# Reshaping a nanobody against FlgF

An aspartate juts from a loop of FlgF, a flagellar basal-body rod protein from Hyphomicrobiales, placing a negative charge just ahead of a run of hydrophobic residues. FlgF is our target, and the binder is a 121-residue nanobody.

Target sequence: MISTMTRYQMLQTNTALTKTLTQNDAIVKRDTDYYLANISKVKTVDEFMKDYRLFSYAMKAYGLGDMIYAKAFMKKVLTEGVADTKSMANKLVDPRYKEFAKAFDFAGKGDKATSQASATTEAVSKYYQQTLENKEGEQNEGVRLALYFKRKASSVTSTMGLLADKGLLTVMQTTFNIPKEASKASIDLQVRNLEKHINVKDFQDPKKVDKLIQRFSAMWDMNNSTLEEVAPVLTLFSDPTESAGISVDLMMSITKLRRGGF

Starting nanobody: EVQLVESGGGVVQPGGSLRLSCAASGFTIGDYATYWYRQAAGIERELIARIASGEPIIYVDSVKGRFTISRDNSENTMYLQMNSLRAEDTGLYYCAKSRSRFEYFGNSLIWGQGTLVTVSS

Folding the sequences together gives this model.
Amino acid sequence: MISTMTRYQMLQTNTALTKTLTQNDAIVKRDTDYYLANISKVKTVDEFMKDYRLFSYAMKAYGLGDMIYAKAFMKKVLTEGVADTKSMANKLVDPRYKEFAKAFDFAGKGDKATSQASATTEAVSKYYQQTLENKEGEQNEGVRLALYFKRKASSVTSTMGLLADKGLLTVMQTTFNIPKEASKASIDLQVRNLEKHINVKDFQDPKKVDKLIQRFSAMWDMNNSTLEEVAPVLTLFSDPTESAGISVDLMMSITKLRRGGF
Amino acid sequence: EVQLVESGGGVVQPGGSLRLSCAASGFTIGDYATYWYRQAAGIERELIARIASGEPIIYVDSVKGRFTISRDNSENTMYLQMNSLRAEDTGLYYCAKSRSRFEYFGNSLIWGQGTLVTVSS
């Protein structure tokens, strides 16, 4: 098993190859082609949600894939939109619902919602990134969290924003060895506790973000590791047919990309 | 090994109550989003309720006010209290957990085997 930091660095050093391998996966390409060919034909929330291939693609792109079957809930999110400060999307602590309702803005844009860049090219770009992060997370959840923090850090403008994002909060709690039970305290106390360790303005500095990722990765491996038992032999030579369609081994070794087979 | 084992299903008359349990092993239940789903005959599996630490509980409209999801982290167990049961609540009830502790993607859920609830006179 490769350490979290080593794997993260390999992905960051090989961005073009990683992107190409993700985009060229047969399932990813087929699902993306269907999405682009059909999304602009959808005019209503009901039409959107009735087409499983479109709706699931969009939900996965915005990190909501585990909620695909929550149709009544998501219909309310999409129908109420984001303009009303009392809408469901605006009341929910998790920012992903607001981002999704804004991207597929049927409430504000009607039958033009699915022709916007947010519903087309941006959704596809997010789908590729989510696919990469999730595949890496199936092998090592620490790598997923490191990739996630790297891409989200610059958009953090307040400590409250960290608390509202469970992925970022997990990164912070791991990095600074903060018990999960700290989330039971008042919001004000949670803010003060995090601010003892961080200044969110530092998240605008890529060098400071990279140092935080280094610390996070070490703490993650320490807390979650059985790596010492099996790490050197577990390895990147796993049969690519065992993974959920995309093998980590294929991304780490160009020579492991199987031609015509398993 | 990660396992989810449902129990507490049975036969009950309309208006009655049942309490389902989902015992988790191989992971800490409080670290993940966990769910109750149900599958009625001829229908796709549907979300009933979702619970995750630090977030409001989600209920689908058809059960809101009648069903209560909860977790006991010390027992590593999730519960579904079902009151005012109706014939349409009949089905196989599954518990599930997200595969990842953060940012849930796709149908990457780990499922239990299910427990049958029958609401009939």
């Amino acid at each position: 098993m490769i350490s979290t930091m080593t794997r993260y660095q390999m992905l960051q050093t090989n961005t073009a190859l990683t992107k190409t391998l993700t985009q060229n996966d047969a399932i990813v390409k087929r699902d993306t082609d269907y999405y682009l060919a059909n999304i602009s034909k959808v005019k209503t929330v009901d039409e959107f949600m009735k087409d499983y291939r479109l709706f699931s693609y969009a939900m996965k792109a915005y990190g909501l894939g585990d909620m695909i079957y929550a149709k009544a809930f998501m219909k309310k999110v999409l129908t109420e939109g984001v303009a009303d400060t009392k809408s469901m999307a605006n009341k929910l602590v998790d920012p992903r619902y607001k981002e999704f309702a804004k991207a597929f803005d049927f409430a504000g844009k009607g039958d033009k919602a699915t022709s916007q860049a947010s519903a087309t090219t941006e959704a596809v770009s997010k789908y590729y990134q989510q696919t990469l992060e999730n595949k890496e997370g199936e092998q090592n959840e620490g790598v997923r969290l490191a990739l996630y923090f790297k891409r989200k850090a610059s958009s953090v403008t307040s400590t409250m924003g960290l608390l509202a994002d469970k992925g970022l909060l997990t990164v912070m709690q791991t990095t600074f060895n903060i018990p999960k039970e700290a989330s039971k305290a008042s919001i004000d106390l949670q803010v003060r506790n995090l601010e003892k360790h961080i200044n969110v303005k530092d998240f605008q500095d890529p060098k400071k973000v990279d140092k935080l990722i280094q610390r996070f990765s070490a703490m993650w491996d320490m807390n979650n590791s059985t790596l010492e038992e099996v790490a050197p032999v577990l390895t990147l030579f796993s049969d690519p047919t065992e993974s959920a369609g995309i093998s980590v081994d294929l991304m780490m070794s160009i020579t492991k990309l199987r031609r015509g087979g398993f | 090994e990660v396992q989810l084992v449902e129990s507490g299903g049975g036969v009950v008359q309309p208006g009655g109550s049942l309490r389902l349990s989902c015992a988790a092993s191989g992971f800490t239940i409080g670290d993940y989003a966990t769910y109750w789903y149900r599958q009625a005959a001829g229908i796709e599996r549907e979300l009933i309720a979702r619970i995750a630490s630090g977030e409001p509980i989600i209920y689908v409209d058809s059960v809101k006010g009648r069903f209560t999801i909860s977790r006991d982290n010390s027992e590593n167990t999730m519960y579904l209290q079902m009151n005012s049961l109706r014939a349409e609540d009949t089905g196989l009830y599954y518990c599930a957990k997200s595969r990842s502790r953060f940012e849930y993607f796709g149908n990457s859920l780990i499922w239990g085997q299910g427990t049958l609830v029958t609401v009939s006179s």

Numbering is sequential along each chain, with no antibody scheme, which makes that aspartate target D66. All structures and binding effects here are computed, and would need experiments to confirm them. Each design mutates the working design, meaning the best sequence so far.

## 1. I58R+S100G

Under I58R+S100G, the predicted affinity drops sharply. Binder I58, in the framework, rests against target F73, while S100 in CDR3 hydrogen-bonds to target E141 and R144. The variant cannot be placed reliably on the target. A charge at a hydrophobic contact and the loss of a hydroxyl are both plausible causes. The starting sequence remains the working design.

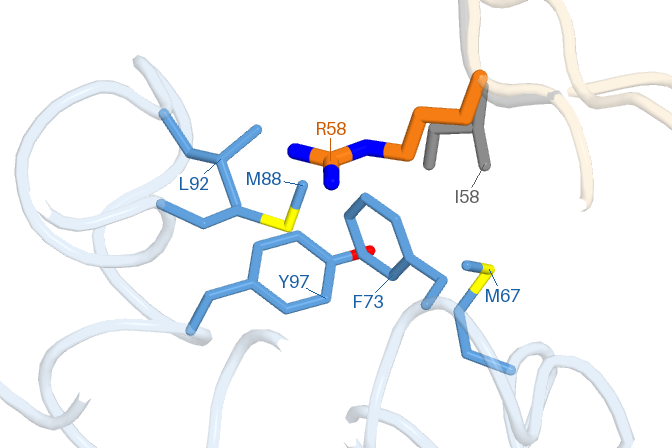
I58R overlaid on the earlier pose, with the old side chain gray, the new one orange, and target residues including M67, F73 and Y97 blue. In every panel, a dashed line is a polar contact in that particular model; the description keeps to bonds found in a majority of the models.

## 2. R101T+F105L

The R101T+F105L variant's predicted affinity is roughly maintained, and neither mutation is kept. In CDR3, position 101 only grazes the target as arginine or threonine. F105 brushes target Q130 and N134, whereas leucine settles against K60 and N134. The pose shifts, bringing binder R99 onto target E138 and taking binder Y37 off target Y69, so gains and losses may cancel.

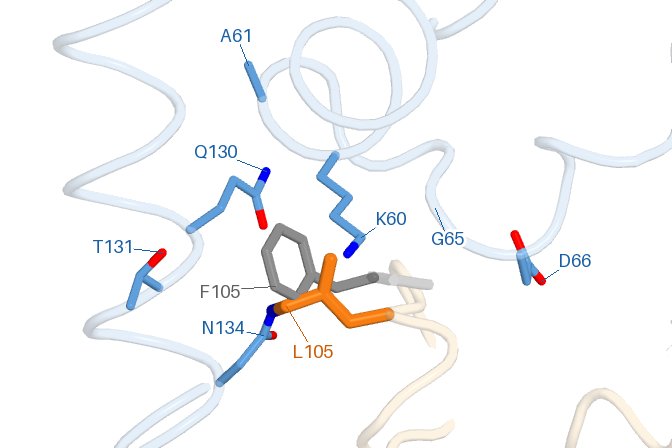
F105L among target K60, Q130 and N134.

## 3. S100D+F102G

The binder bearing S100D+F102G is predicted to engage the target less tightly than the working design does, and is set aside. Binder F102 in CDR3 lies against target L145 and G167, a contact glycine has no side chain to make. Aspartate at 100 also puts an acid where serine bonded to target E141. With no dependable pose, either explanation is an inference.

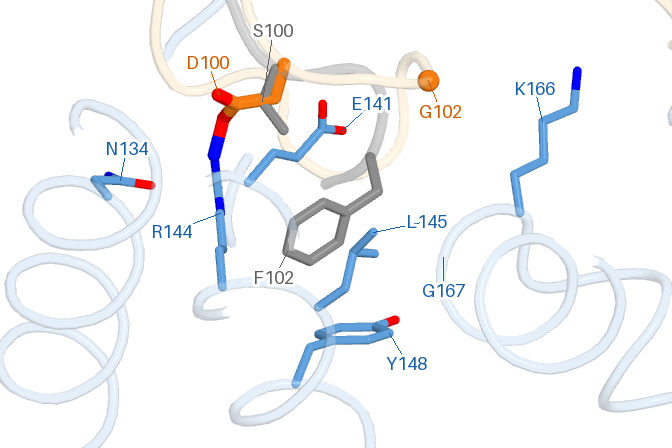
S100D+F102G near target E141, R144, L145 and G167.

## 4. R50N+F102L

The sequence containing R50N+F102L is expected to bind more loosely and is dropped. R50N removes a CDR2 positive charge close to target R96, which in principle eases repulsion. Leucine keeps position 102 hydrophobic but may cover target L145 and G167 less well than a flat ring. No trustworthy pose emerges to help separate the two effects.

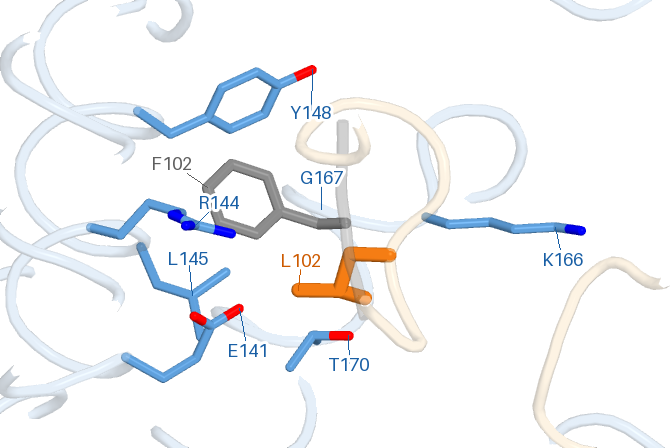
F102L beside target L145, Y148 and G167.

## 5. R101L+F102S

Here R101L+F102S is examined, and modelled binding is diminished. The variant has no clear placement and is discarded. Binder R101 only skims target E141, W220 and N224, so the likelier cost is a small polar serine replacing the ring on target L145 and G167, though this pair cannot prove it.

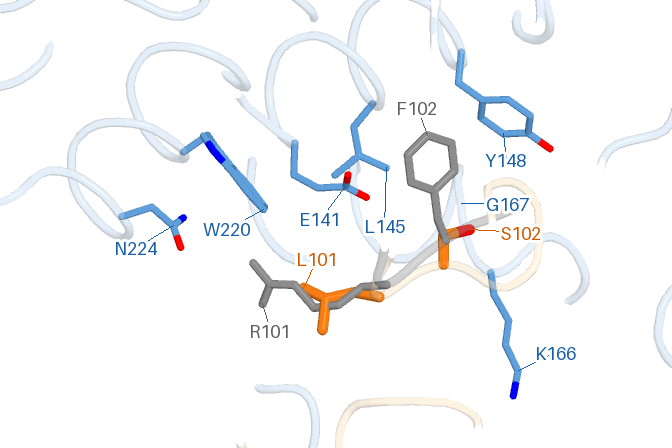
R101L+F102S with target E141, L145, G167 and W220.

## 6. A52I+N107Y

In the A52I+N107Y variant, predicted recognition is about equal to that of the working design, which stays in place. A52 in CDR2 grazes target K166, and isoleucine finds no lasting partner. In CDR3, position 107 trades faint contact with target G65 and I68 for tyrosine packing against K60 and N134.

The pose shifts, adding hydrogen bonds from binder R50 to target Y97 and from binder Y104 to target R96 and K166. Extra contacts need not mean a better prediction.

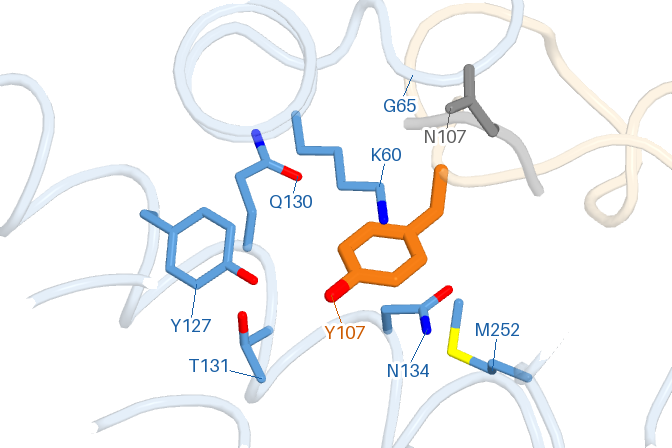
N107Y near target K60 and N134, with the old binder overlaid on the new pose.

## 7. L109K

Under L109K, computed affinity falls steeply, and leucine is retained. This CDR3 residue packs against target D66, so lysine might look like a natural charge partner, yet the variant yields no reliable pose. The position may need a branched, nonpolar surface more than a complementary charge.

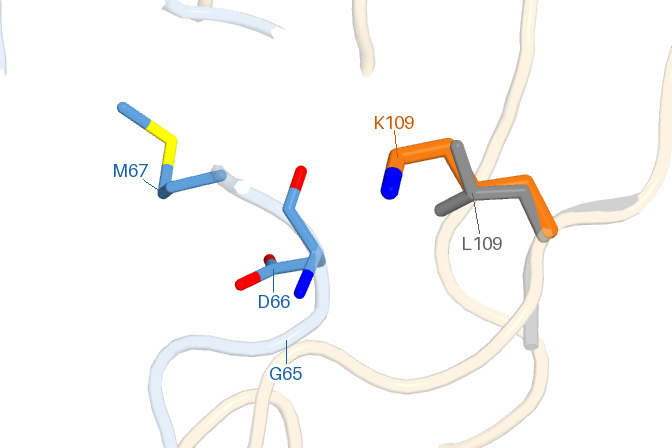
L109K overlaid on the earlier pose beside target G65, D66 and M67.

## 8. G106S

The G106S variant's predicted affinity increases greatly. Glycine in CDR3 hardly reaches target G65 and D66, while serine rests against D66 and forms a backbone-to-backbone hydrogen bond with G65. Target R144 also switches its hydrogen bond from binder S100 to the backbone of F105.

Serine is less flexible than glycine, so it may steady CDR3 while filling a small gap. G106S joins the working design.

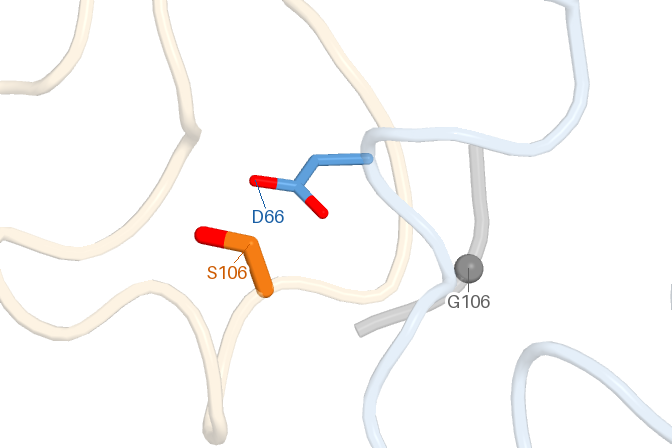
G106S beside target D66, with the old binder overlaid on the new pose.

## 9. Y104F+S108G

The binder bearing Y104F+S108G is predicted to engage the target more tightly than the working design does. Without its hydroxyl, the CDR3 ring at 104 still lies against target R96, though no longer against Y148. Position 108 goes from brushing target G65 and D66 to a backbone hydrogen bond with D66, perhaps because glycine permits a different turn. Binder S106 gains a hydrogen bond to that aspartate as binder Y35 loses one. Both mutations are carried forward, their separate shares unknown.

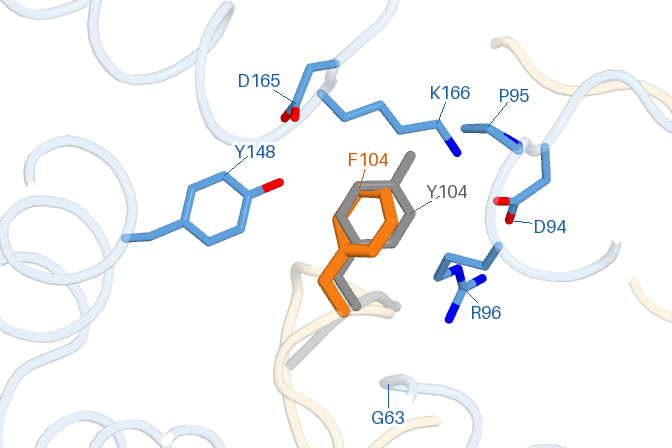
Y104F among target R96, Y148 and K166.

## 10. R99D+E103S

The sequence containing R99D+E103S is expected to bind more tightly and becomes the working design. In CDR3, position 99 has no stable target contact before or after. E103 only grazes target G63, R96 and K166, whereas serine hydrogen-bonds to R96, suggesting that a short polar group fits better than a long acid.

Target D66 regains binder Y35 and forms a salt bridge with R50, but loses its hydrogen bonds to binder S106 and G108. Binder F105 also leaves target L145. Either mutation could drive this rearrangement.

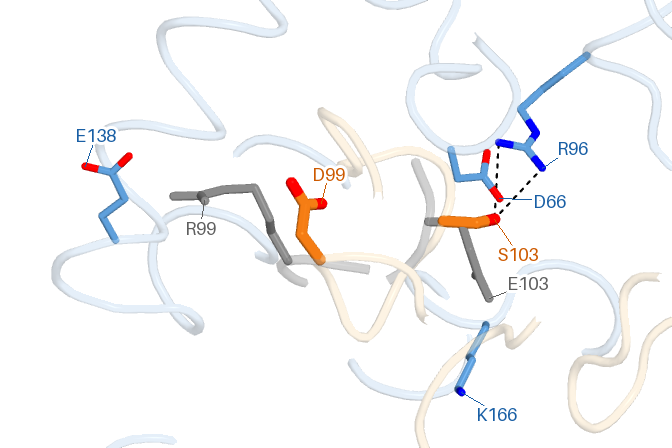
R99D+E103S with target D66, R96, E138 and K166.

## 11. R50N+F105S

With R50N+F105S, modelled binding is essentially unaffected, and the pair is not adopted. Losing binder R50 removes both the salt bridge to target D66 and the repulsion from target R96, which may balance out. F105 lies against target R144 and Y148. Serine gives up Y148 but still packs against R144, adds a hydrogen bond to it, and preserves the backbone bond to target N134.

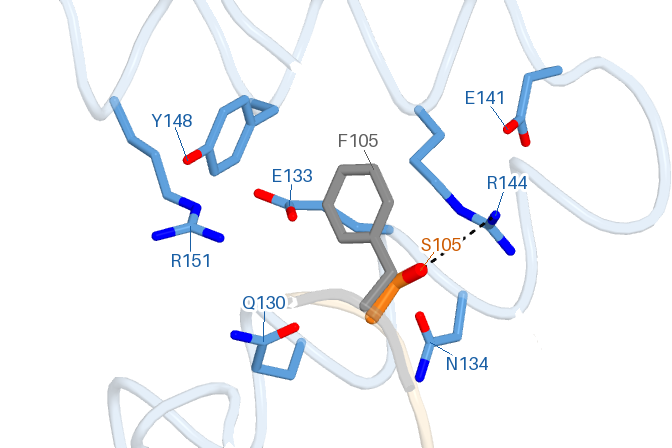
F105S near target N134, R144 and Y148.

## 12. S103I+S106G

In the S103I+S106G variant, predicted recognition is far poorer than in the working design, so both serines stay. Isoleucine cannot offer a hydroxyl to target R96, and glycine removes the side chain resting on target D66. No convincing pose is found. Design 8 suggests that reverting position 106 is costly, but the contribution of S103I is unresolved.

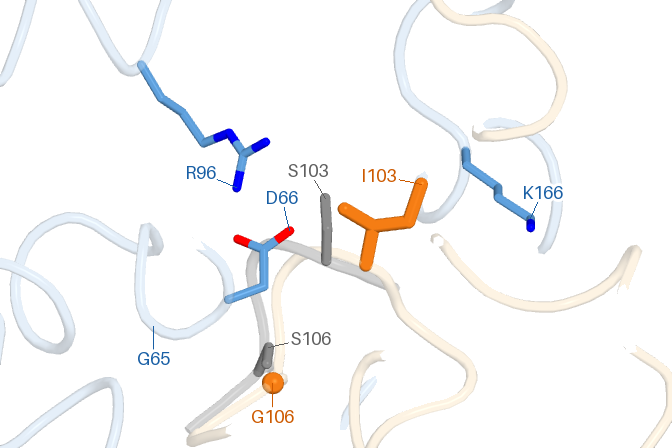
S103I+S106G overlaid on the earlier pose with target G65, D66, R96 and K166.

## 13. D31E+D99Y

Under D31E+D99Y, computed affinity moves downward, and the working design stands. D31 in CDR1 makes a backbone hydrogen bond to target K166, which the longer glutamate merely brushes. Position 99 still has no steady partner. Binder F104 loses its backbone bond to target Q130 and binder S106 comes off target D66, hinting that one or both mutations disturb the seating of CDR3.

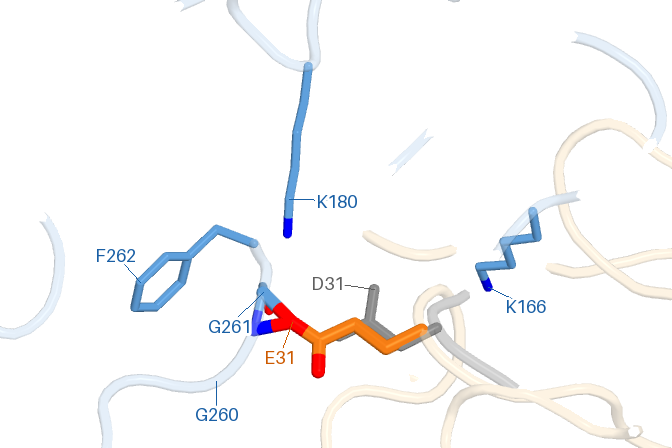
D31E near target K166 and K180.

## 14. Y35F+L109K

The Y35F+L109K variant's predicted affinity decreases greatly, and it is rejected. Phenylalanine at CDR1 position 35 still touches target D66 but lacks tyrosine's hydrogen bond. Lysine at 109 contacts D66 and bonds to its backbone, yet abandons leucine's packing on target Y69. Binder R50 also loses its salt bridge, although S100 gains a bond to target R144. L109K alone is damaging in design 7, so Y35F need not be responsible.

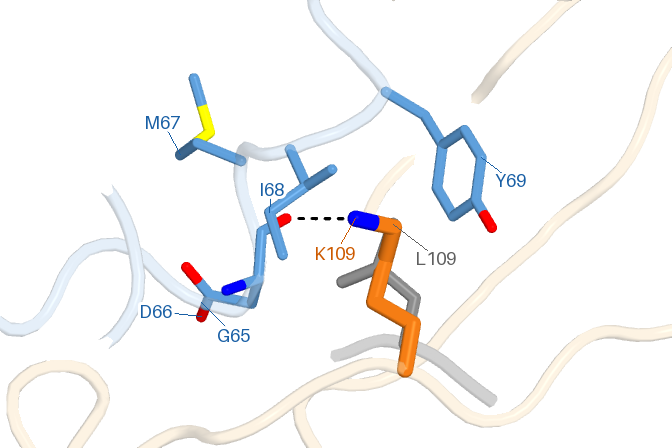
L109K beside target D66, I68 and Y69.

## 15. Y35R+L109R

The binder bearing Y35R+L109R is predicted to hold the target far less tightly than the working design does, and is not kept. It adopts a different pose, in which R35 scarcely reaches target D66, the tyrosine's former partner. R109 forms a salt bridge with target D66 and bonds to the backbone of F262, but leaves Y69. The new charge pair apparently cannot replace the original fit.

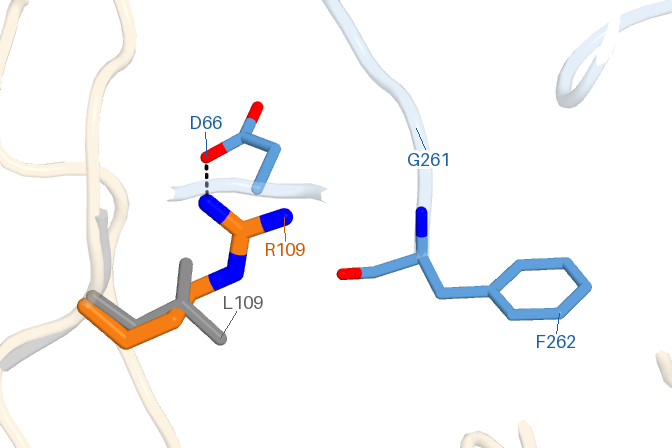
L109R with target D66, G261 and F262, the old binder overlaid on the new pose.

## 16. L109V

The sequence containing L109V is expected to bind about as tightly as before, and leucine stays. Valine is shorter but preserves packing against both target D66 and Y69. Set beside the lysine and arginine variants, this suggests that nonpolar character matters more here than exact size.

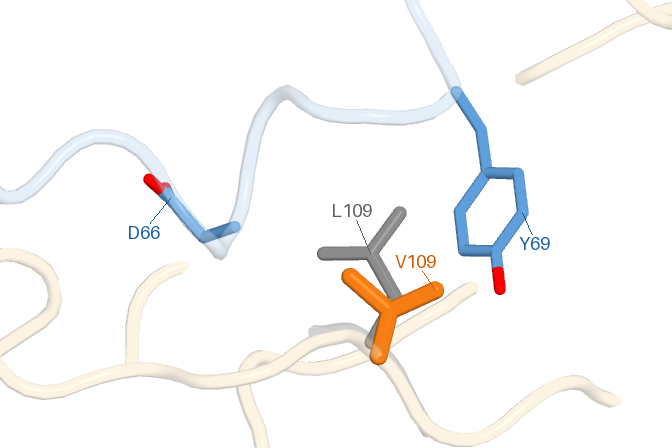
L109V next to target D66 and Y69.

## 17. S100D+S106T

Here S100D+S106T is examined. Modelled binding is diminished, and neither mutation is kept. Locally both look attractive: D100 turns a faint contact with target R144 into a salt bridge, and T106 packs against target G65 as well as D66.

Despite some new packing elsewhere, however, binder S103 loses its bond to target R96, F104 its backbone bond to target Q130, and F105 its packing on target R144. The added charge or bulk may unsettle the intervening loop.

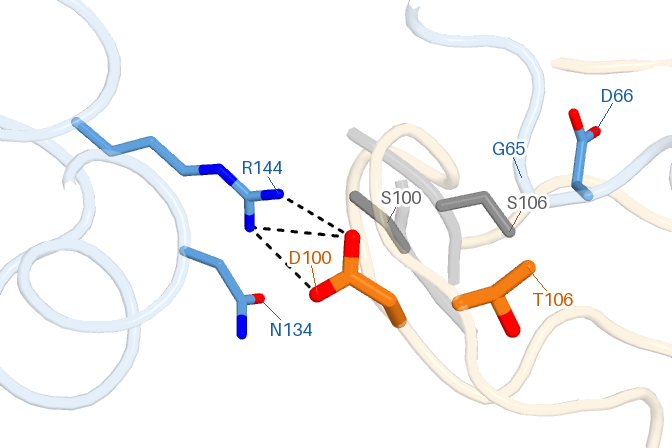
S100D+S106T with target G65, D66, N134 and R144.

## The resulting nanobody

The overall best is design 10, carrying R99D+E103S+Y104F+G106S+S108G, all in CDR3. Its predicted binding is far better than that of the starting nanobody, and its interface is modelled with confidence.

Final sequence: EVQLVESGGGVVQPGGSLRLSCAASGFTIGDYATYWYRQAAGIERELIARIASGEPIIYVDSVKGRFTISRDNSENTMYLQMNSLRAEDTGLYYCAKSDSRFSFFSNGLIWGQGTLVTVSS

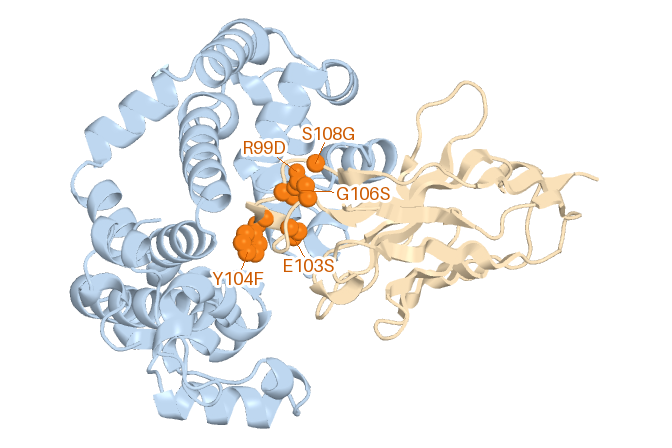
The whole final complex, with the target pale blue, the binder pale orange and the mutated side chains as orange spheres.

## What FlgF wants from a binder

Around target D66, the predictions favor close packing with well-placed polar groups. Binder Y35 supplies a hydrogen bond, R50 a salt bridge, and S106 a small side chain, the only mutation shown to help on its own. Position 109 favors leucine or valine, which also reach target Y69.

Along CDR3, the favored arrangement has phenylalanine at 102 against target L145 and G167, a small polar residue at 103 bonding to target R96, and a ring at 104 against target R96 and Y148. Glycine suits 108, and 105 appears tolerant of leucine or serine, although the evidence for these positions comes from paired mutations.

The modelled framework adds a largely untested surface. Binder Y37, L47, I58 and W111 cover target Y69, A70 and F73, while binder E44 and D61 pair with target K71 and K76.

The predictions argue against a positive charge at 109 and glycine at 106. They also disfavor every pair that replaces F102, S100, I58 or Y35, without isolating those mutations. Above all, they favor keeping the whole CDR3 loop seated over gaining one salt bridge at the expense of neighboring contacts.